Student: A phenylalanine on a strand, with arginines on strands too, catches my eye on this target, a UBX domain-containing protein from malvids. Target sequence: MHPGKQLSKSRQNSSTQGKDTRILIRFPSGVRREQSFSSTDKILSIYRYVDSLGLPEIGNYQLISSFPKRAYSVDQMGMTLKDAGIYPTAFLFVELL
The starting binder is an 85-residue minibinder: QNEDEDEDRLARNLADQLKAALVELRRARQEGISPEEIEDFADFFEEVEEFIDDNPGFSPYQRQIIRALLEQARELLEELEEAAQ

Computed backbone of the complex, before any changes:
């Protein structure tokens, strides 16, 4: 069993200096997570964050944005958040493959 | 002060995202909308609403602006869903 990070009932995510982008992620279970990034970080950084959560029901997946609807697949992991247009805030969804 | 500027920038960005969604919904009124698109819009609006409800840093004024846009967007989405039946 992977130990998950357990948050209190209050939801929070702190912005640190130098991290100007807030990414909100909804998982298929309905669980939500928020993490701050720099707009110069790469899409790979978001995938690493999601992987670090240790969620056992997630195997192969991709991150999806809305409007325009976009899949950020493995070919796009080197794209910066700024170039991807997901700055300063984006709502991403985990789609199981 | 940085927190105030961050929240103001955030509120403007959320408003812009909702305005972009309204533009897309208005196009869908003329071109049609799929059930998948309806679900995508509904999911997006739910995430925006949850975010503003759970973020205590937004002022009442900022929340009112975002909620007014959400209300407009949801009304239009409901109209499109009914017309698609």
């Amino acid at each position: 069993m992977h130990p998950g990070k357990q948050l209190s009932k209050s939801r929070q995510n702190s912005s640190t200096q130098g991290k100007d982008t807030r990414i909100l992620i909804r998982f298929p279970s309905g669980v939500r997570r928020e993490q701050s990034f720099s707009s110069t970080d790469k899409i790979l950084s978001i995938y690493r964050y999601v992987d670090s959560l240790g969620l056992p029901e997630i195997g192969n997946y991709q991150l999806i944005s809305s409007f325009p609807k976009r899949a950020y697949s493995v070919d796009q992991m080197g794209m910066t958040l700024k170039d991807a247009g997901i700055y300063p805030t984006a709502f991403l969804f985990v789609e199981l493959l | 002060q940085n927190e105030d500027e961050d929240e103001d920038r955030l509120a403007r960005n959320l408003a812009d995202q909702l305005k972009a969604a309204l533009v897309e919904l208005r196009r869908a009124r003329q071109e049609g909308i799929s059930p998948e698109e309806i679900e995508d819009f509904a999911d997006f609006f739910e995430e925006v609403e949850e975010f503003i409800d759970d973020n205590p840093g937004f002022s009442p004024y900022q929340r009112q602006i975002i909620r007014a846009l959400l209300e407009q967007a949801r009304e239009l989405l409901e109209e499109l869903e009914e017309a698609a039946q």
What does the phenylalanine, F91, meet on the binder?

Tutor: Mostly helix 2: F44, E47, V48 and F51 lie against it, as does L14 from helix 1. Acidic D43, E46 and E47 form salt bridges with the target's R26, and E46 and E47 also pair with R32. Every structure and every binding effect discussed here is calculated; none has been measured.

Student: The first step is D43T/F51W, both on helix 2. How does it fare?

Tutor: It is predicted to bind far worse, so the starting design remains the incumbent. D43 pairs with R26, while T43 keeps only its contact with F93; E46 loses its R26 salt bridge too. W51 still touches R22, L24 and F91, as F51 does. Threonine's lack of charge probably hurts, though the pair doesn't isolate it.

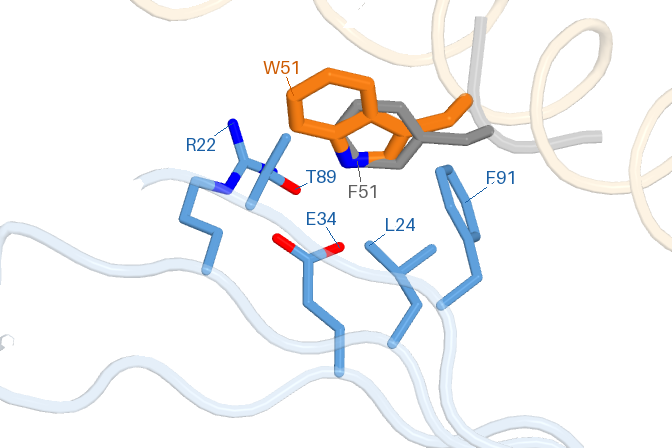
F51W on the binder, with the old side chain in gray, the new one in orange and target residues R22, L24, E34, T89 and F91 in blue. In every panel, a dashed line is a polar contact in that particular model; the text goes by what most predictions agree on, which may be fewer bonds.

Student: Next, from the same design, comes F44Y/E50V, again on helix 2.

Tutor: The modelled interface improves, and both replacements are carried forward. F44 lies against S66, F67 and F91; Y44 keeps S66 and F91. V50 retains E50's contact with R32, and D43 now also touches R26. These modest changes don't really explain the gain. At least tyrosine preserves an aromatic ring beside F91.

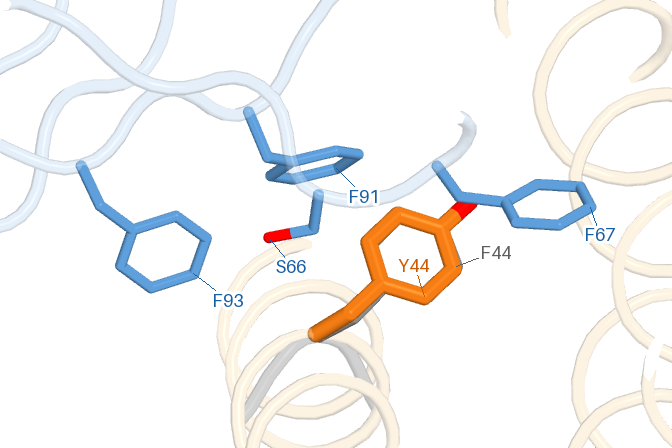
F44Y on the binder, with target residues S66, F67, F91 and F93.

Student: With Y44 and V50 in place, what does A20E/F41I do? Position 20 is on helix 1 and 41 on helix 2.

Tutor: The predicted effect is positive, and this becomes the incumbent. A20 only grazes the target's F67, whereas E20 rests against it, probably because its side chain is longer. I41 keeps F41's contact with F67. Around K69, E37 gains a salt bridge while E36 and D40 lose theirs. Which replacement matters more is unknown.

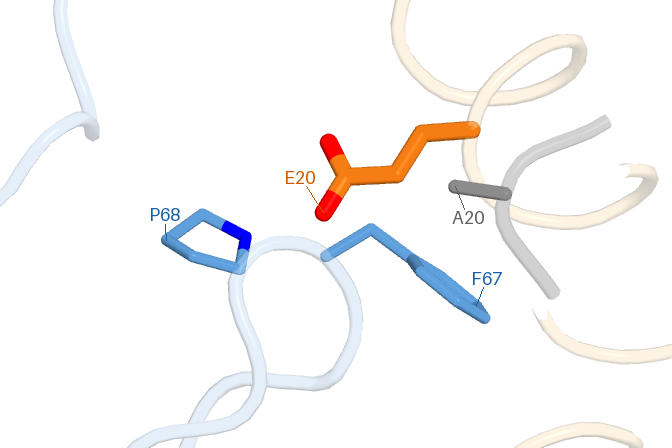
A20E on the binder, with target residues F67 and P68.

Student: Now E20S/E47F, which changes a glutamate on each helix.

Tutor: It is predicted to bind worse, and the incumbent stays. E47 forms salt bridges with R26 and R32; F47 sits instead among R22, I23, L24, E34 and T89. S20 has no lasting contact. Losing a negative charge near the arginines may contribute, but the whole binder is placed differently, so a residue-by-residue comparison is shaky.

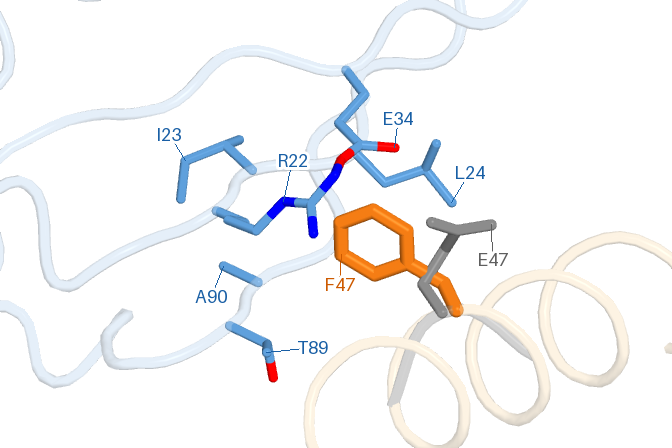
E47F, with the old binder laid onto the new pose, and target residues R22, I23, L24, E34, T89 and A90.

Student: And N13Q/Y44N, on helices 1 and 2?

Tutor: The modelled interface deteriorates badly, so neither is kept. N13 touches P88, and Y44 touches S66, F67, F91 and F93. For the variant, the model finds no placement it can trust, so there are no new contacts to compare. Removing the aromatic ring at 44 could be part of the trouble, but the pair leaves that open.

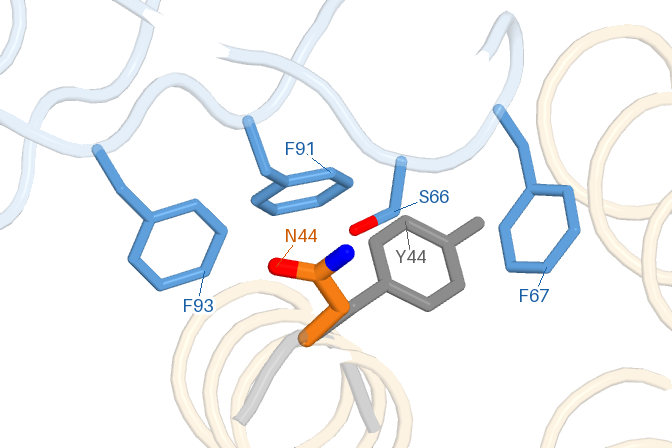
Y44N, with the variant laid onto the earlier design's pose, and target residues S66, F67, F91 and F93.

Student: What about Q17N/D40E? One shortens a side chain on helix 1, the other lengthens one on helix 2.

Tutor: The predicted effect is strongly negative; the incumbent stands. Q17's side chain hydrogen-bonds to the backbone of T89, but N17 merely brushes F67, probably because it is shorter. E40 gains a salt bridge with K69, yet it also lies close to the target's E95, a like charge. E37 loses its own link to K69.

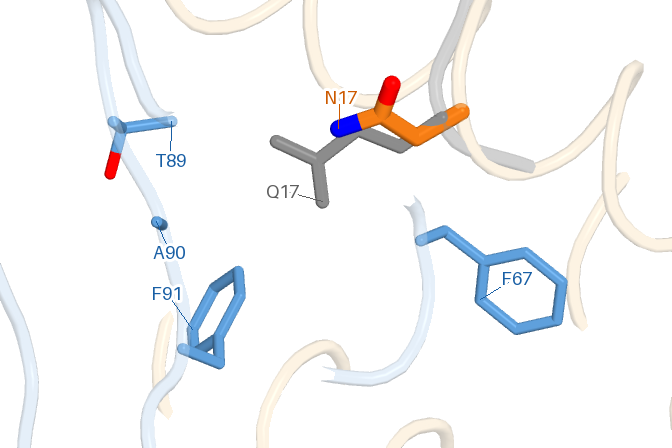
Q17N on the binder, with target residues F67, T89, A90 and F91.

Student: Then F51V/N55E, where 55 lies in the loop after helix 2.

Tutor: This is predicted to bind far worse, and nothing is carried forward. F51 reaches R22, L24 and F91; V51, a smaller side chain, keeps only F91. E55 does form a salt bridge with R22, but E37 and E46 lose theirs with K69 and R32. The new charge pair evidently doesn't make up for the rest.

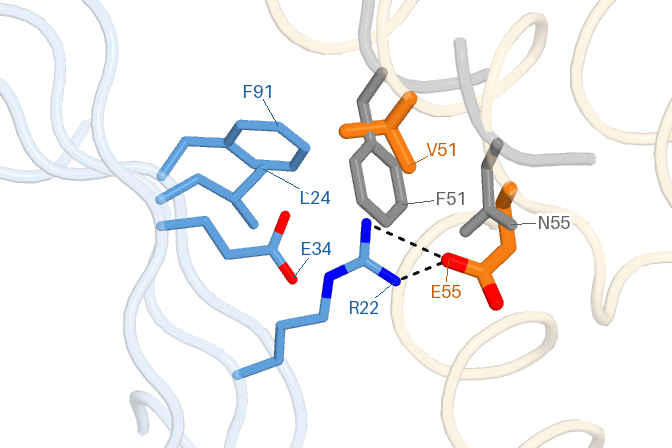
F51V and N55E on the binder, with target residues R22, L24, E34 and F91.

Student: The next step is N13M/E20R, both on helix 1.

Tutor: The modelled interface is much poorer, and the incumbent is unchanged. M13 trades P88 for T89. R20 keeps E20's contact with F67 and adds a side-chain hydrogen bond to that residue's backbone. Locally that looks fair, so the contacts at these positions don't explain the result. Elsewhere, Q17 loses its bond to T89 and E37 its salt bridge with K69.

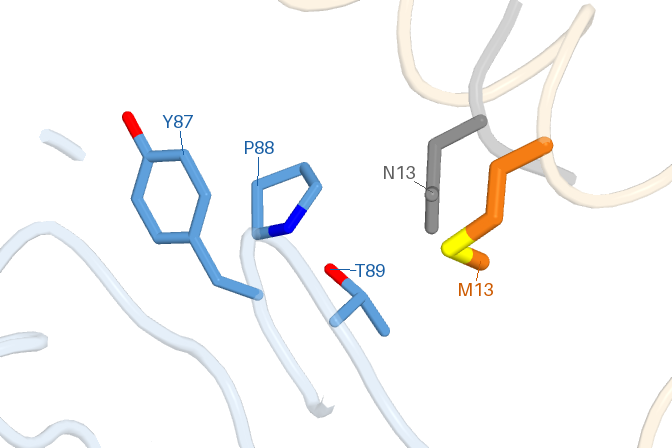
N13M on the binder, with target residues Y87, P88 and T89.

Student: How about D54L/N55Q, at the end of helix 2 and in the loop?

Tutor: It is predicted to bind better, and both replacements join the incumbent. N55 only skims R22, while Q55 hydrogen-bonds to R22 and E34, plausibly thanks to its longer side chain. L54 lightly meets L24 and E34, where D54 has no steady contact. E7 gains a salt bridge with R22, and D40's backbone bonds to S66, although E20 lets go of F67.

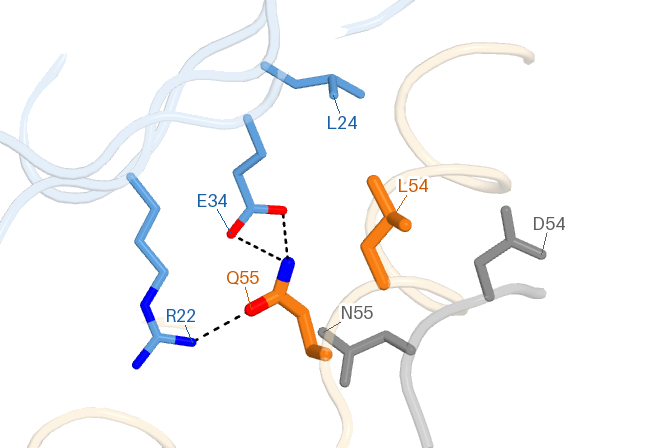
N55Q and D54L on the binder, with target residues R22, L24 and E34.

Student: From that design, E36I/V50I puts isoleucine at two helix 2 positions.

Tutor: The predicted effect is about neutral, so the incumbent stays. I50 keeps V50's contacts with L24 and R32, as one might expect from such similar greasy side chains. E36 just grazes K69, and I36 touches nothing steadily. E46 gains a salt bridge with R32, without a visible benefit overall.

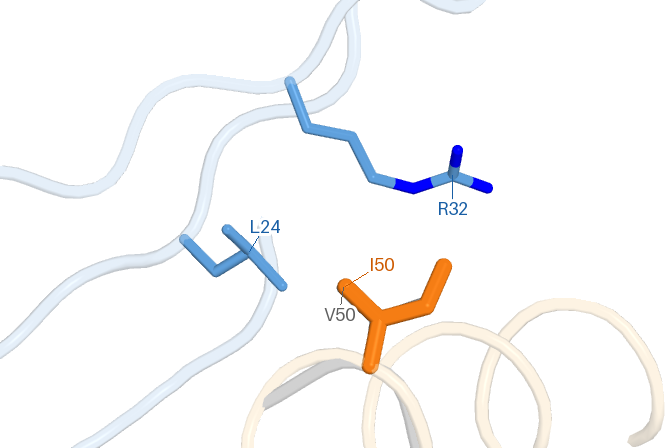
V50I on the binder, with target residues L24 and R32.

Student: D43E/F51L keeps the charge at 43 and a greasy side chain at 51. Outcome?

Tutor: Far worse, by prediction, and the incumbent holds. E43 still touches F93, as D43 does. L51 keeps L24 and F91 but loses R22; leucine also lacks the aromatic ring. On helix 1, R9 loses its hydrogen bond to Y87 and L10 its contact with R22. The two replacements can't be separated.

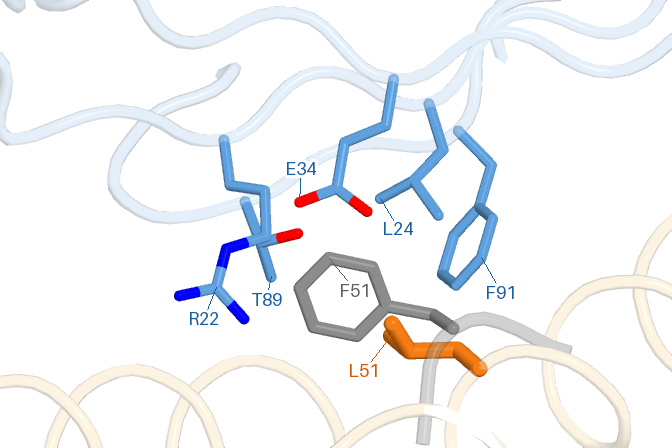
F51L on the binder, with target residues R22, L24, E34, T89 and F91.

Student: And Q17Y/E47T, one on each helix?

Tutor: The modelled interface deteriorates sharply; neither is retained. Y17 bonds to the backbone of F67 instead of T89. E47 pairs with R26 and R32 and also touches F91 and F93, whereas T47 keeps only F91. Threonine has no charge to offer the arginines, a likely cost. D43 gains a salt bridge with R26, but E46 loses one.

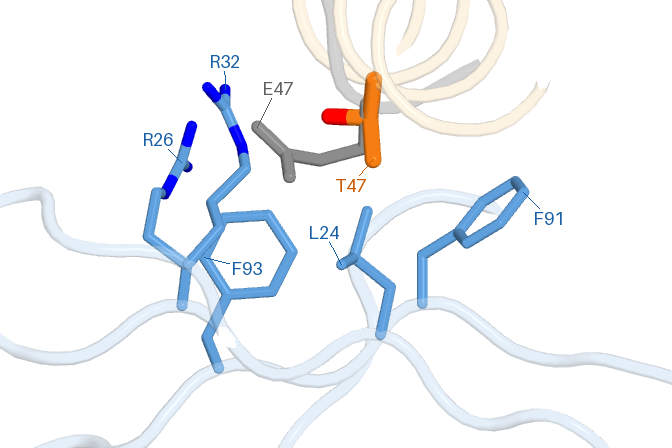
E47T on the binder, with target residues L24, R26, R32, F91 and F93.

Student: Next is E36L/F51Q, both on helix 2.

Tutor: It is predicted to bind much worse, leaving the incumbent in place. Q51 gives up R22, L24 and F91 for P88 and T89, and L36 now meets R26. A polar side chain is probably a poor stand-in for phenylalanine here, but the binder also shifts, and D40 loses its contacts with S66 and K69.

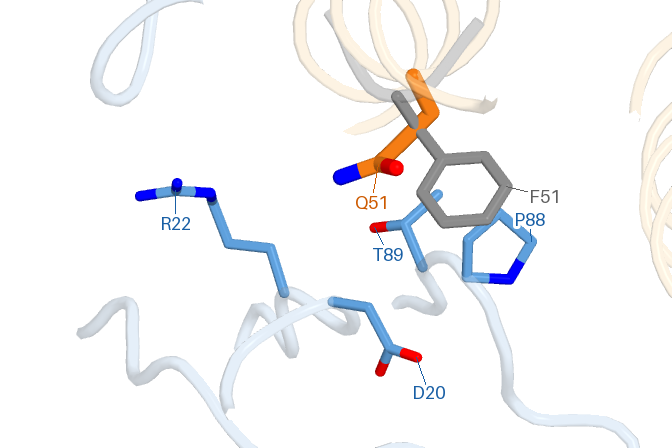
F51Q, with the old binder laid onto the new pose, and target residues D20, R22, P88 and T89.

Student: E7I/E46S removes an acid from each helix. What happens?

Tutor: Hardly anything: the predicted binding is essentially unchanged, and the incumbent stays. E7's salt bridge with R22 becomes a glancing touch from I7. E46's salt bridge with R26 disappears, and S46 just reaches R32. D43 picks up a salt bridge with R26, which may offset the lost charge.

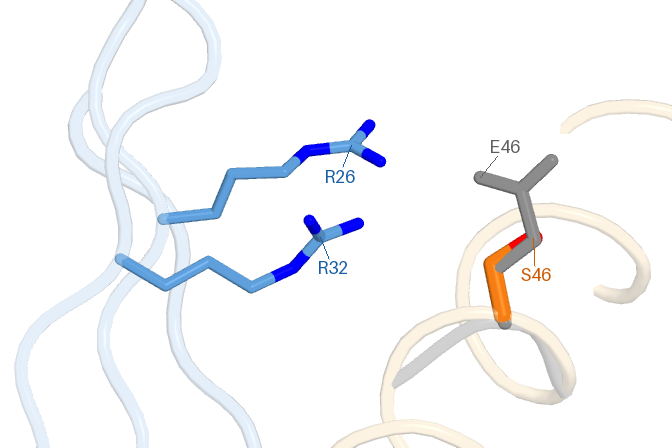
E46S on the binder, with target residues R26 and R32.

Student: Then L10F/E47D, on helices 1 and 2?

Tutor: The predicted effect is negative, so neither is adopted. D47 keeps the salt bridges with R26 and R32 but no longer touches F93, perhaps because it is shorter. F10 moves from T89 towards D20 and T21, keeping R22 and P88. R9 loses its contacts with Y87 and P88. Retaining the charge at 47 isn't enough to rescue this pair.

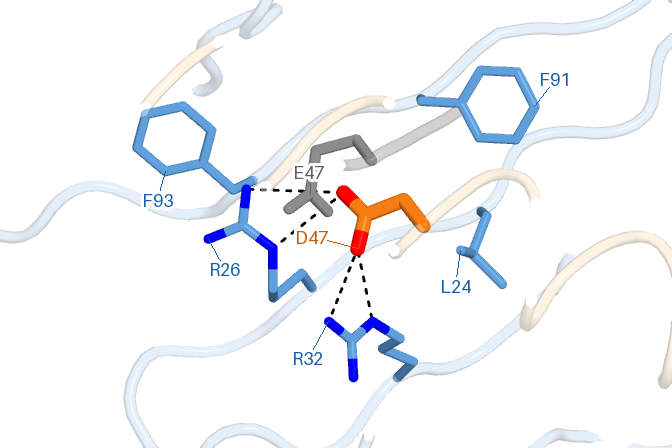
E47D on the binder, with target residues L24, R26, R32, F91 and F93.

Student: And E47H/L54N, both on helix 2?

Tutor: It is predicted to bind far worse, and the incumbent stands. H47 hydrogen-bonds to R32 and touches R26, but E47's salt bridges are gone; histidine, usually neutral, is likely a weaker partner for arginine. N54 loses L54's light contacts, and E46 loses its salt bridge with R26.

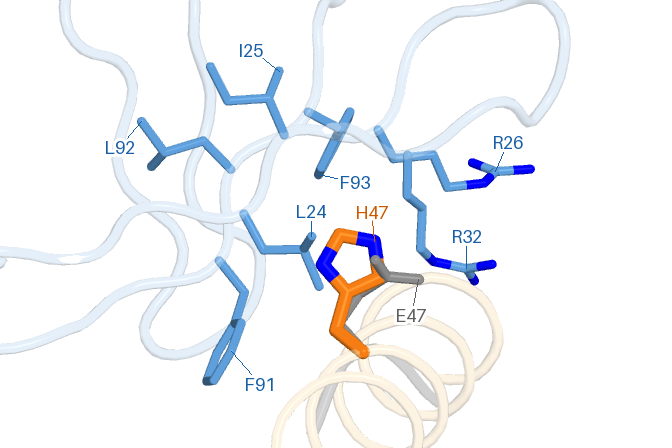
E47H on the binder, with target residues L24, I25, R26, R32, F91, L92 and F93.

Student: So which design ends up as the overall best?

Tutor: The one carrying A20E, F41I, F44Y, E50V, D54L and N55Q, predicted to bind far better than the start. Its sequence: QNEDEDEDRLARNLADQLKEALVELRRARQEGISPEEIEDIADYFEEVEVFIDLQPGFSPYQRQIIRALLEQARELLEELEEAAQ

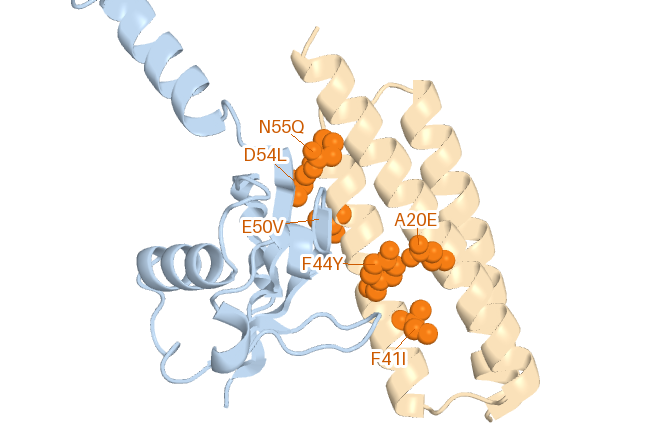
The whole final complex, with the target in pale blue, the binder in pale orange and the side chains that differ from the start as orange spheres.

Student: What does this target want from a binder, then?

Tutor: The predictions favor an aromatic and greasy patch on helix 2 against F91, F67 and L24, flanked by acids for the arginines. At 51, they favor phenylalanine: tryptophan, valine, leucine and glutamine all come out far worse, though always with a partner. At 44, tyrosine appears in a favorable pair and asparagine in a very poor one.

At 47, they favor glutamate, facing R26 and R32. Phenylalanine, threonine, histidine and even aspartate all sit in losing pairs, so both charge and length may count. D43 is also best left alone on this evidence, whereas E46 seems to tolerate serine. At 50, valine and isoleucine look interchangeable.

On helix 1, Q17 is favored for its bond to T89's backbone, and N13 beside P88 has no successful substitute. In the loop, Q55 suits R22 and E34. What to avoid is trading F51 or E47 for a new contact nearby: such gains don't offset the predicted losses. Since the replacements came in pairs, each of these lessons remains provisional.